Biochemist: The target is a DUF6233 domain-containing protein from Streptomyces, possibly just one domain of it: MNESSPLPDDVERLKVIATYLRLELERVDRRIAQAEKREHEQAAALQAAARAVPPPAWTVQVTVGADPRPVAIHHGQCTIGQPRTRPITRRAAIEALTAGVEACALCRPERELQID

The starting design is an 83-residue minibinder: SEIEYYKKNFEDLYLLVKKAESPFLEKTYFIFLKIFLEIEKKHLKLIEKEKDPEKRKKILEEMLNLFDALILEFLKIYARVMQ

A model of the two together, with the target as the first chain:
Amino acid sequence: MNESSPLPDDVERLKVIATYLRLELERVDRRIAQAEKREHEQAAALQAAARAVPPPAWTVQVTVGADPRPVAIHHGQCTIGQPRTRPITRRAAIEALTAGVEACALCRPERELQID
Amino acid sequence: SEIEYYKKNFEDLYLLVKKAESPFLEKTYFIFLKIFLEIEKKHLKLIEKEKDPEKRKKILEEMLNLFDALILEFLKIYARVMQ
């Protein structure tokens, strides 16, 4: 209740006002629910977009264990060794191949890296 | 599981072998598949008998590294034949 009282004193008019306020509150509650739904959908879309990062152009396959070592270089879309592939830059892929790391015989990354 | 990943890899390799229409690659494929299955059988038995969780983990890691090497070696043979 406000400190001033512009409200009428009779029961009938007070009931009409109460009904109006209840309907307005319901309208506001629906607007709140819509806004919360939009915020949830936006957060989910941002999370999905972050997960939809494009595949890297190049990957290195590493050994399983505490001290992973490189065993092969692949194109990023190659399916061989995927659980243990890590993204690498073009320069790092060239350096690894030059150092003697094997090029995947299926996807032949050395052909597009133009080092041989 | 990681073992299912390798089984899918061998299924995909068989499709490559069928397309190549090479009796040599087909024979080689089944030799490598047999080696894969024997490696799996041996290491899973060793894991089952091993009580130390750390040693069980190392046996699994060794098995997976052998699978990776096996597939990469087959792909080298495949590439040599297909040139």

Where do they meet?

Structural biologist: Mostly along the target's loops. Binder helix 1 lies against target residues Thr79 to Arg84, while helix 3 reaches target Val64, Ala72, Ile80 and Leu106 and forms salt bridges with Arg84 and Glu102. Every structure and binding outcome here comes from computation, not measurement. Each design is compared with the baseline, the best one so far.

Biochemist: What comes of lysine in place of the binder's Glu38, with tryptophan in place of Tyr78?

Structural biologist: Computed binding goes up, and both mutations enter the baseline. On helix 3, Tyr78 has no lasting contact, whereas the larger tryptophan rests against target Leu106. Position 38, on helix 2, makes no steady contact either way. The new hydrophobic packing is the likelier cause, though the pair leaves that open.

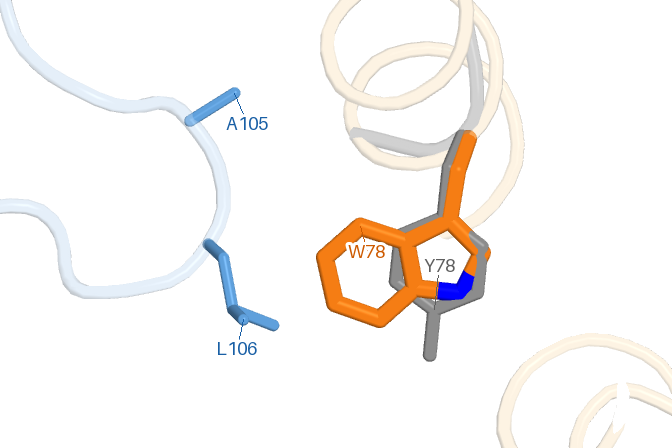
Tryptophan (orange) in place of Tyr78 (gray), with target Ala105 and Leu106 (blue). In every panel, a dashed line is a polar contact in that particular model; a bond that most other predictions lack is treated as absent in the text.

Biochemist: And valine in place of Ile3, with tyrosine back in place of Trp78?

Structural biologist: That is a poorer predicted binder. Neither residue at position 3, on helix 1, engages the target, and tyrosine gives up the contact with target Leu106. This again suggests that the larger ring helps, without isolating it.

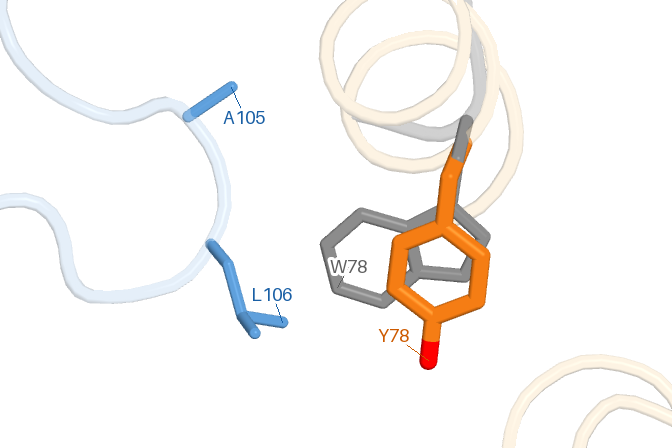
Tyrosine in place of Trp78, beside target Ala105 and Leu106.

Biochemist: What about alanine in place of Glu2 and methionine in place of Leu72?

Structural biologist: Computed binding drops sharply, and no reliable bound arrangement emerges. In the baseline, Glu2 on helix 1 pairs with the charge of target Arg84, and Leu72 on helix 3 sits against target Ala72, in a strand. Losing the charge or reshaping that hydrophobic fit could be responsible.

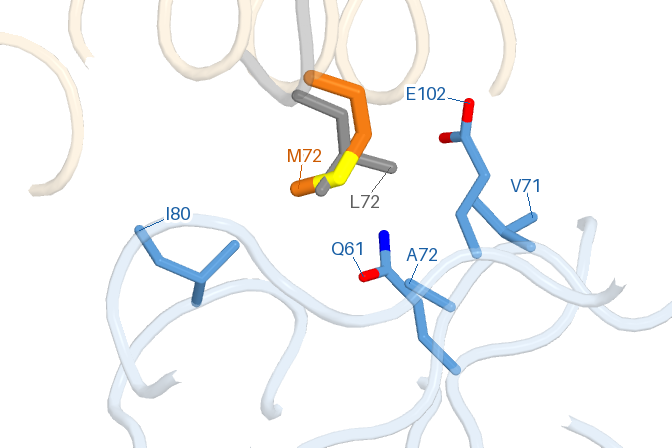
Methionine in place of Leu72, among target Gln61, Val71, Ala72, Ile80 and Glu102.

Biochemist: How does glutamate in place of Ile71 fare alongside phenylalanine in place of Trp78?

Structural biologist: The pair is predicted to impair binding severely, leaving the binder's placement uncertain. Ile71, on helix 3, normally covers target Ile80, where burying a charge would probably be costly. Phenylalanine also offers target Leu106 less surface than tryptophan does, so both mutations may contribute.

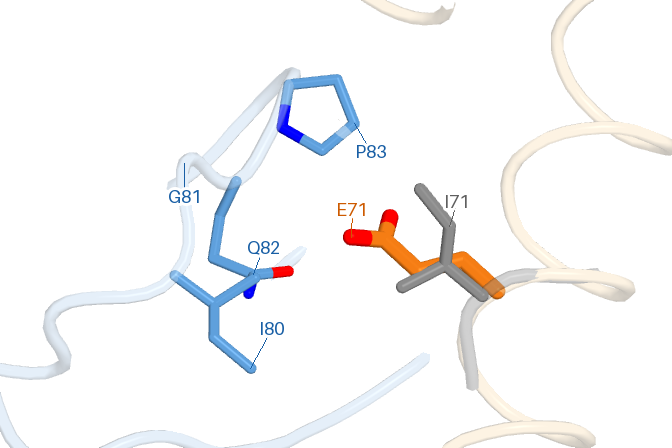
Glutamate in place of Ile71, near target Ile80 to Pro83.

Biochemist: What does glutamine in place of Asn9 do?

Structural biologist: It is predicted to improve binding and joins the baseline. Asn9, on helix 1, only grazes target Thr79 and Ile80. Glutamine hydrogen-bonds to the backbone of the first and lies against the second. Its extra methylene apparently brings the same amide within reach.

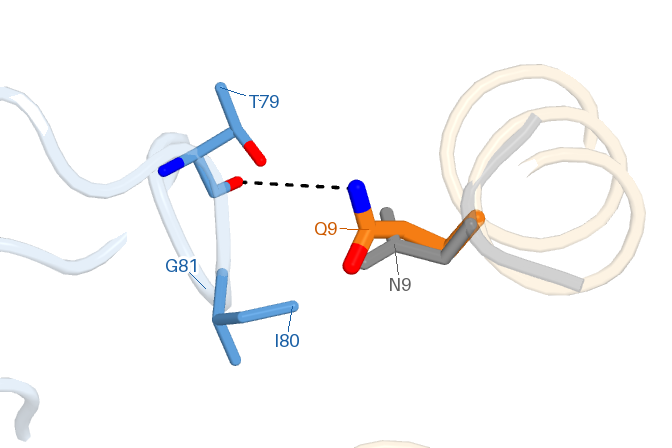
Glutamine in place of Asn9, with target Thr79, Ile80 and Gly81.

Biochemist: And alanine in place of Tyr6, with phenylalanine in place of Leu16?

Structural biologist: Computed binding is about level, so the baseline stays. Both sit on helix 1. Alanine loses the hydrogen bond to target Arg84, while phenylalanine keeps leucine's contact with target Leu106. Nearby, binder Tyr5 lets go of target Gly81 and packs against Gln82, and binder Gln9 takes up a bond to that glycine's backbone. Tyr6 looks dispensable, unless these changes compensate for it.

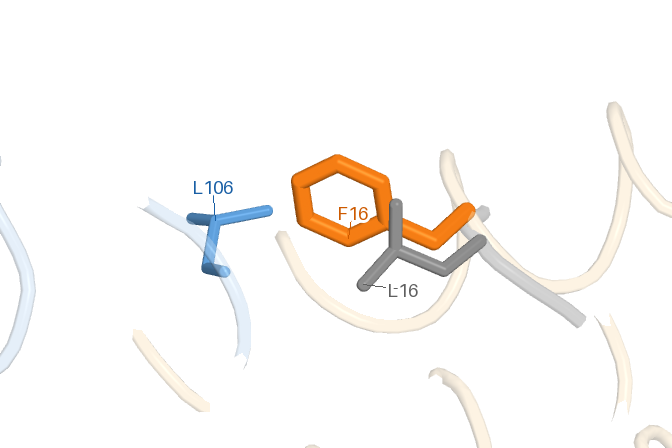
Phenylalanine in place of Leu16, beside target Leu106.

Biochemist: What happens with leucine in place of Glu61 and phenylalanine in place of Asn65?

Structural biologist: The design is a much poorer predicted binder, with no trustworthy model of the complex. Both original helix 3 residues touch target Val64, and Asn65 also bonds to its backbone and contacts target Thr63. Phenylalanine cannot supply that hydrogen bond, which may be part of the cost.

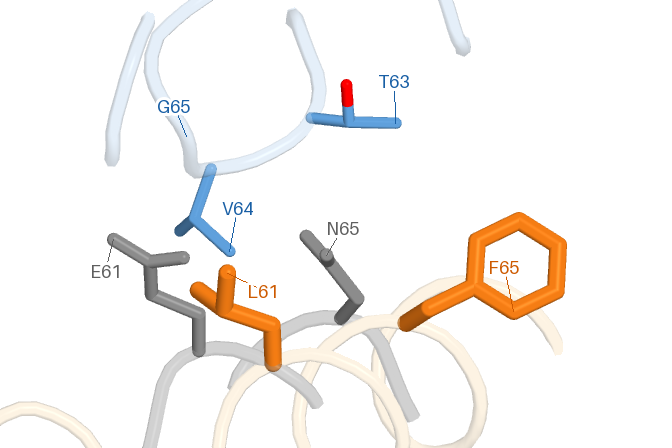
Leucine in place of Glu61 and phenylalanine in place of Asn65, with target Thr63, Val64 and Gly65.

Biochemist: How about glutamate in place of Gln9 and tryptophan in place of Ala79?

Structural biologist: Computed binding falls steeply. Glutamate still touches target Ile80 but loses the backbone bond to target Thr79, presumably because it lacks the amide's hydrogen-bond donor. On helix 3, tryptophan trades alanine's faint contact with target Ala105 for packing against target Arg108. Its bulk could also be a liability.

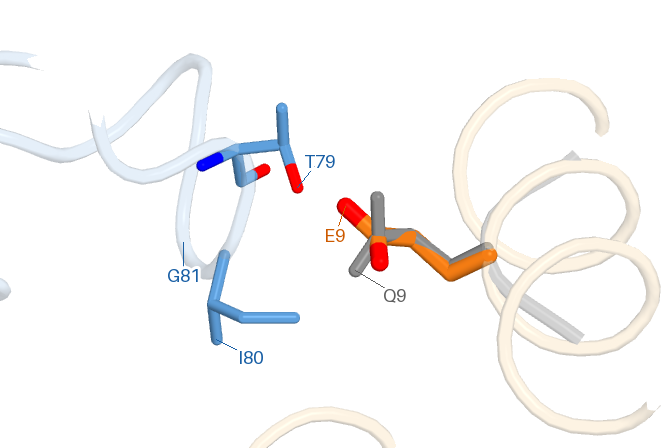
Glutamate in place of Gln9, near target Thr79, Ile80 and Gly81.

Biochemist: And leucine in place of Asn65, alone?

Structural biologist: That is predicted to impair binding greatly. Leucine merely brushes target Thr63, giving up both the packing and the backbone bond at target Val64. Elsewhere, binder Tyr5 loses its bond to target Thr79, while binder Asp68 gains one to target Gln61. Since leucine and asparagine are similar in size, the amide seems to be what matters.

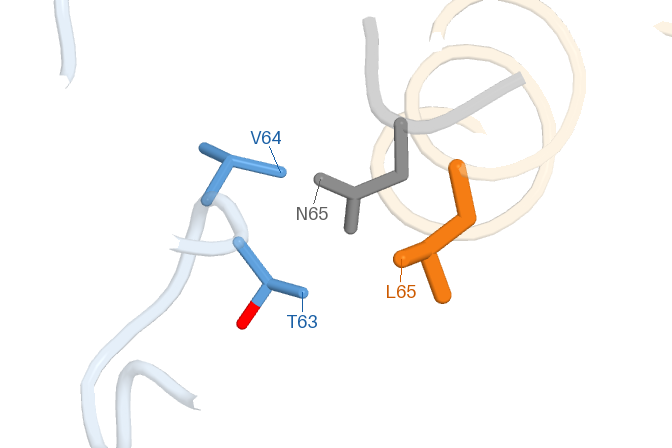
Leucine in place of Asn65, beside target Thr63 and Val64.

Biochemist: What of aspartate in place of Leu72, with leucine in place of Ala79?

Structural biologist: Computed binding goes far down, and the binder cannot be placed with confidence. Aspartate would put a charge against the methyl group of target Ala72, a plausible penalty. Binder Ala79 hardly reaches target Ala105, and the effect of enlarging it cannot be separated out.

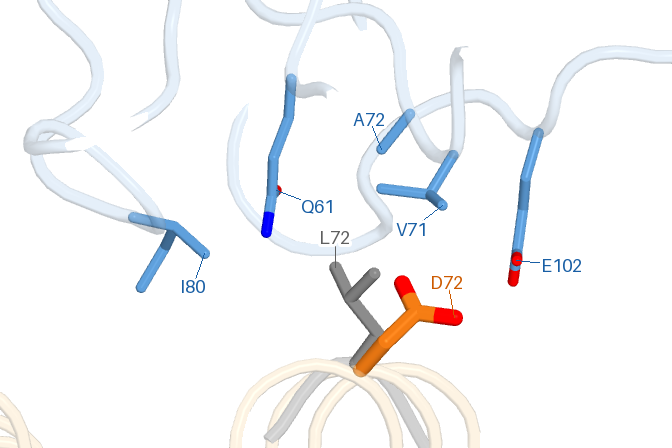
Aspartate in place of Leu72, laid onto the earlier design's pose, with target Gln61, Ala72, Ile80 and Glu102.

Biochemist: What follows from tryptophan in place of Tyr6?

Structural biologist: It makes a poorer predicted binder. Tryptophan leans on target Arg84 where tyrosine hydrogen-bonds to it. The design with alanine here loses that bond at no net cost, so accommodating the bigger ring may be the trouble.

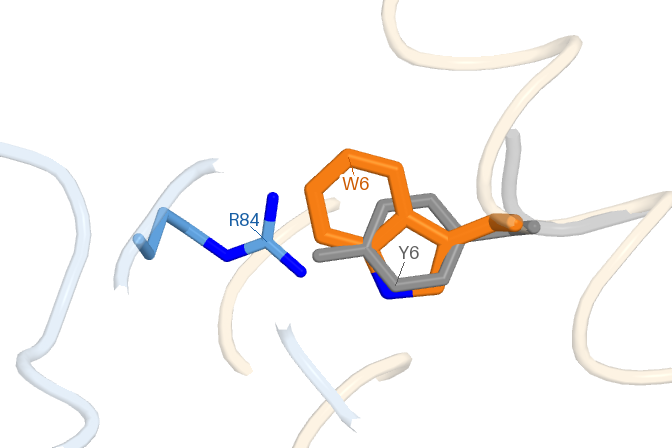
Tryptophan in place of Tyr6 beside target Arg84, with the old binder laid onto the new pose.

Biochemist: And phenylalanine in place of Tyr5, with alanine in place of Leu72?

Structural biologist: Together they lower computed binding a great deal. Tyr5, on helix 1, bonds to the target backbone at Thr79, Gly81 and Gln82. Phenylalanine still packs on that loop but has no hydroxyl to bond with. Alanine no longer reaches target Ala72, and packing also lapses between binder Asn65 and target Thr63, and between binder Lys76 and target Glu102. Either mutation could dominate.

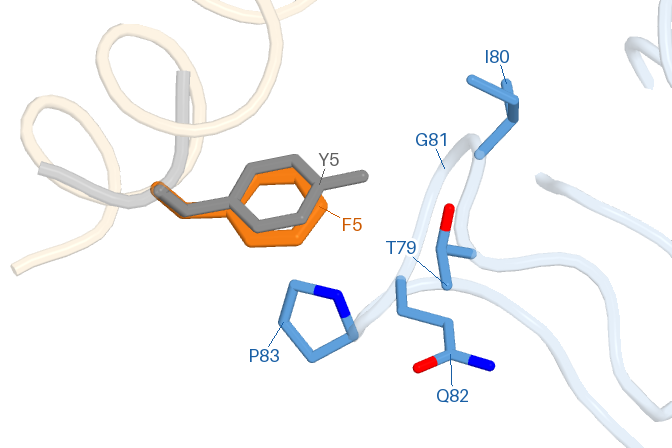
Phenylalanine in place of Tyr5, along target Thr79 to Pro83.

Biochemist: How does tryptophan in place of Ile71 do?

Structural biologist: It is a far poorer predicted binder, without a dependable docked structure. Isoleucine fits against target Ile80, and tryptophan is hydrophobic too, so I infer that there is too little room for its rigid double ring.

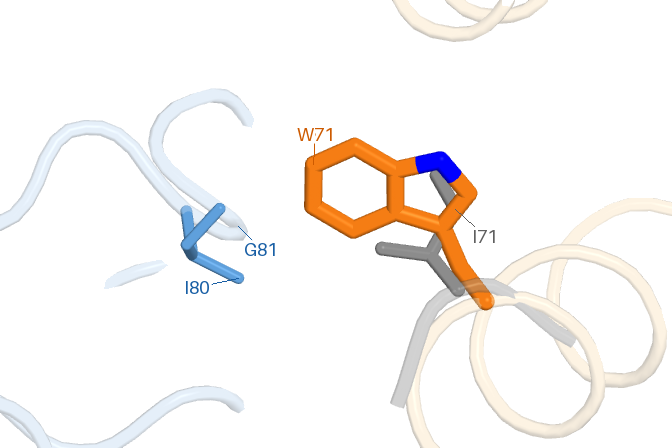
Tryptophan in place of Ile71, near target Ile80 and Gly81.

Biochemist: What about leucine in place of Glu61, with valine in place of Ile71?

Structural biologist: Computed binding goes down heavily. Yet leucine still meets target Val64, and valine still meets target Ile80. Binder Asn65 stops packing against target Val64, and binder Tyr6 starts packing against target Arg84. These modest shifts don't explain so large a loss.

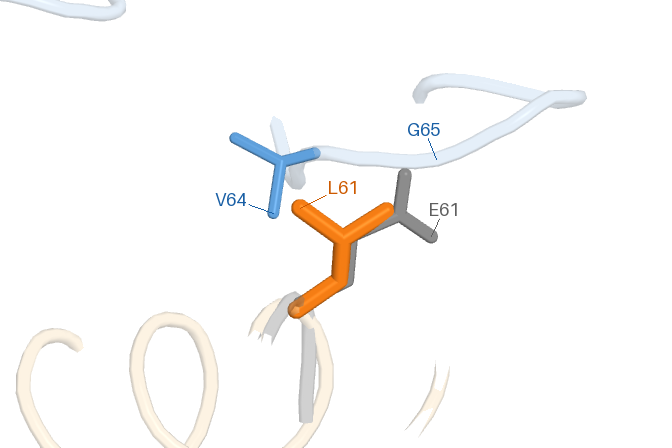
Leucine in place of Glu61, with target Val64 and Gly65.

Biochemist: And asparagine in place of Tyr5?

Structural biologist: The mutation is predicted to impair binding. Asparagine only skims target Gln82 and Pro83, the tyrosine's backbone bonds disappear, and binder Gln9 no longer packs against target Ile80. A polar group seems insufficient without the ring's reach and surface.

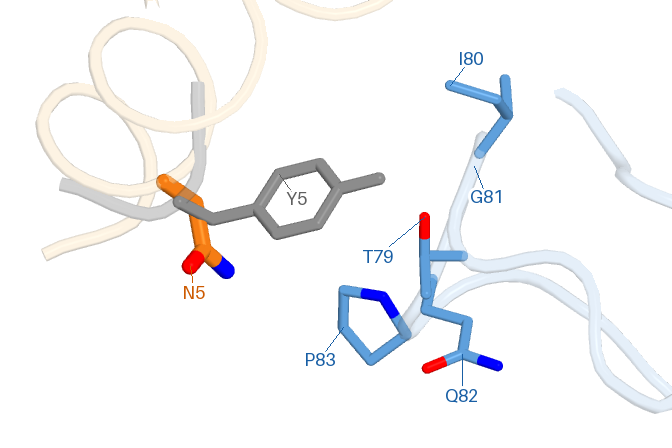
Asparagine in place of Tyr5, along target Thr79 to Pro83.

Biochemist: What comes of serine in place of Asp68 and tyrosine in place of Gln83?

Structural biologist: This is a better predicted binder, and it becomes the baseline. On helix 3, position 68 exchanges a salt bridge with target Arg84 for a hydrogen bond to target Gln61. At the binder's tail, tyrosine lies against target Arg108, which glutamine scarcely reaches, and aromatic rings generally suit arginine's flat end. Binder Glu2, Tyr5 and Gln9 gain contacts with target Pro83, Gln82 and Gly81 respectively, while binder Tyr6 loses its bond to target Arg84. Neither mutation can be credited alone.

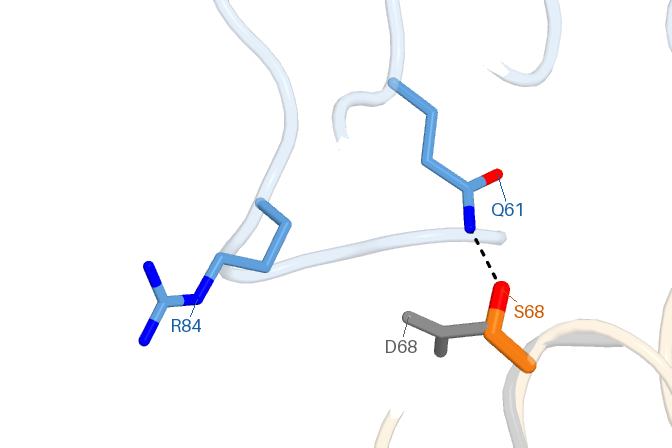
Serine in place of Asp68, with target Gln61 and Arg84.

Biochemist: What does phenylalanine in place of Leu72 do?

Structural biologist: Computed binding plunges. The ring keeps the contact with target Ala72 and adds target Glu102 and Cys104, so lost contacts are no explanation. Perhaps its bulk strains the fit of helix 3, since touching more residues need not mean fitting better.

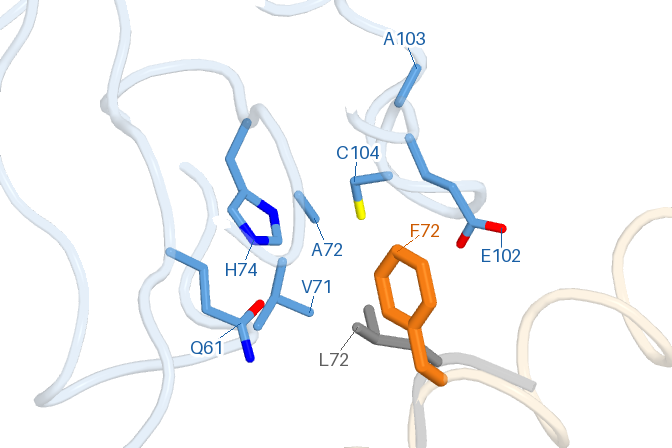
Phenylalanine in place of Leu72, among target residues including Ala72, His74, Glu102 and Cys104.

Biochemist: And serine in place of Leu72?

Structural biologist: It too is predicted to impair binding severely. Small, polar serine leaves target Ala72 and makes only glancing contact with target Glu102. Taken with phenylalanine, this suggests a space suited to leucine's size and hydrophobicity.

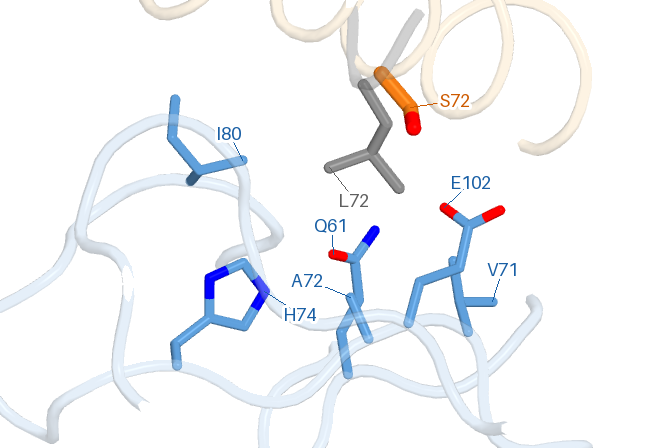
Serine in place of Leu72, among target residues including Val71, Ala72, Ile80 and Glu102.

Biochemist: How about methionine in place of Leu75?

Structural biologist: That gives a much poorer predicted binder. Leu75, on helix 3, spans target Ile80 and Leu106. Methionine retains only the latter, and binder Leu16 loses its own contact with target Leu106. Leucine's branched shape probably holds this hydrophobic cluster together better than a flexible chain does.

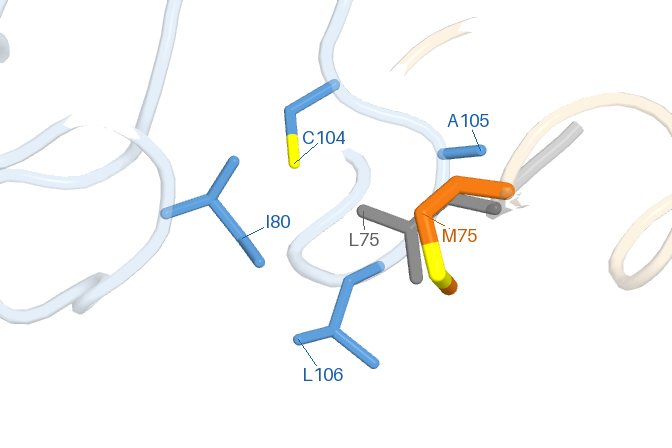
Methionine in place of Leu75, with target Ile80, Cys104, Ala105 and Leu106.

Biochemist: Which design is best overall?

Structural biologist: The one carrying Gln9, Lys38, Ser68, Trp78 and Tyr83. It is a far better predicted binder than the start, with a confidently modelled interface: SEIEYYKKQFEDLYLLVKKAESPFLEKTYFIFLKIFLKIEKKHLKLIEKEKDPEKRKKILEEMLNLFSALILEFLKIWARVMY

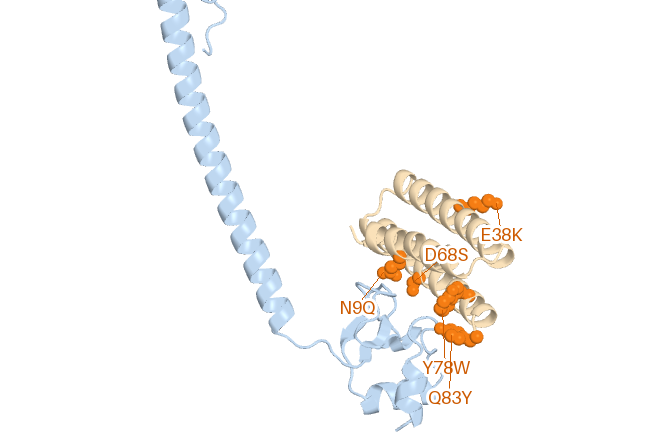
The final complex, with the target pale blue, the binder pale orange and side chains that differ from the start as orange spheres.

Biochemist: So what does this target want from a binder?

Structural biologist: The predictions favor a closely fitted core of branched hydrophobic side chains: binder Ile71 on target Ile80, binder Leu72 on target Ala72, and binder Leu75 between target Ile80 and Leu106. Binder Leu16 and Trp78 extend that patch.

Around it, they favor hydrogen-bonding groups that reach the target's loop backbones: binder Gln9 for target Thr79, Gly81 and Gln82, and binder Asn65 for target Val64, which binder Glu61 and Leu64 also flank. Binder Tyr5 supplies a ring against target Gln82 and Pro83, while binder Glu2 and Lys76 complement the charges of target Arg84 and Glu102. Binder Ser68 and Tyr83, facing target Gln61 and Arg108, are supported as a pair.

They disfavor tryptophan at binder positions 6 and 71, a ring or a small polar residue at 72, methionine at 75, shorter side chains at 5 and 9, and a hydrophobic replacement for Asn65. Computed binding here appears to depend more on shape and well-placed hydrogen bonds than on added hydrophobic bulk.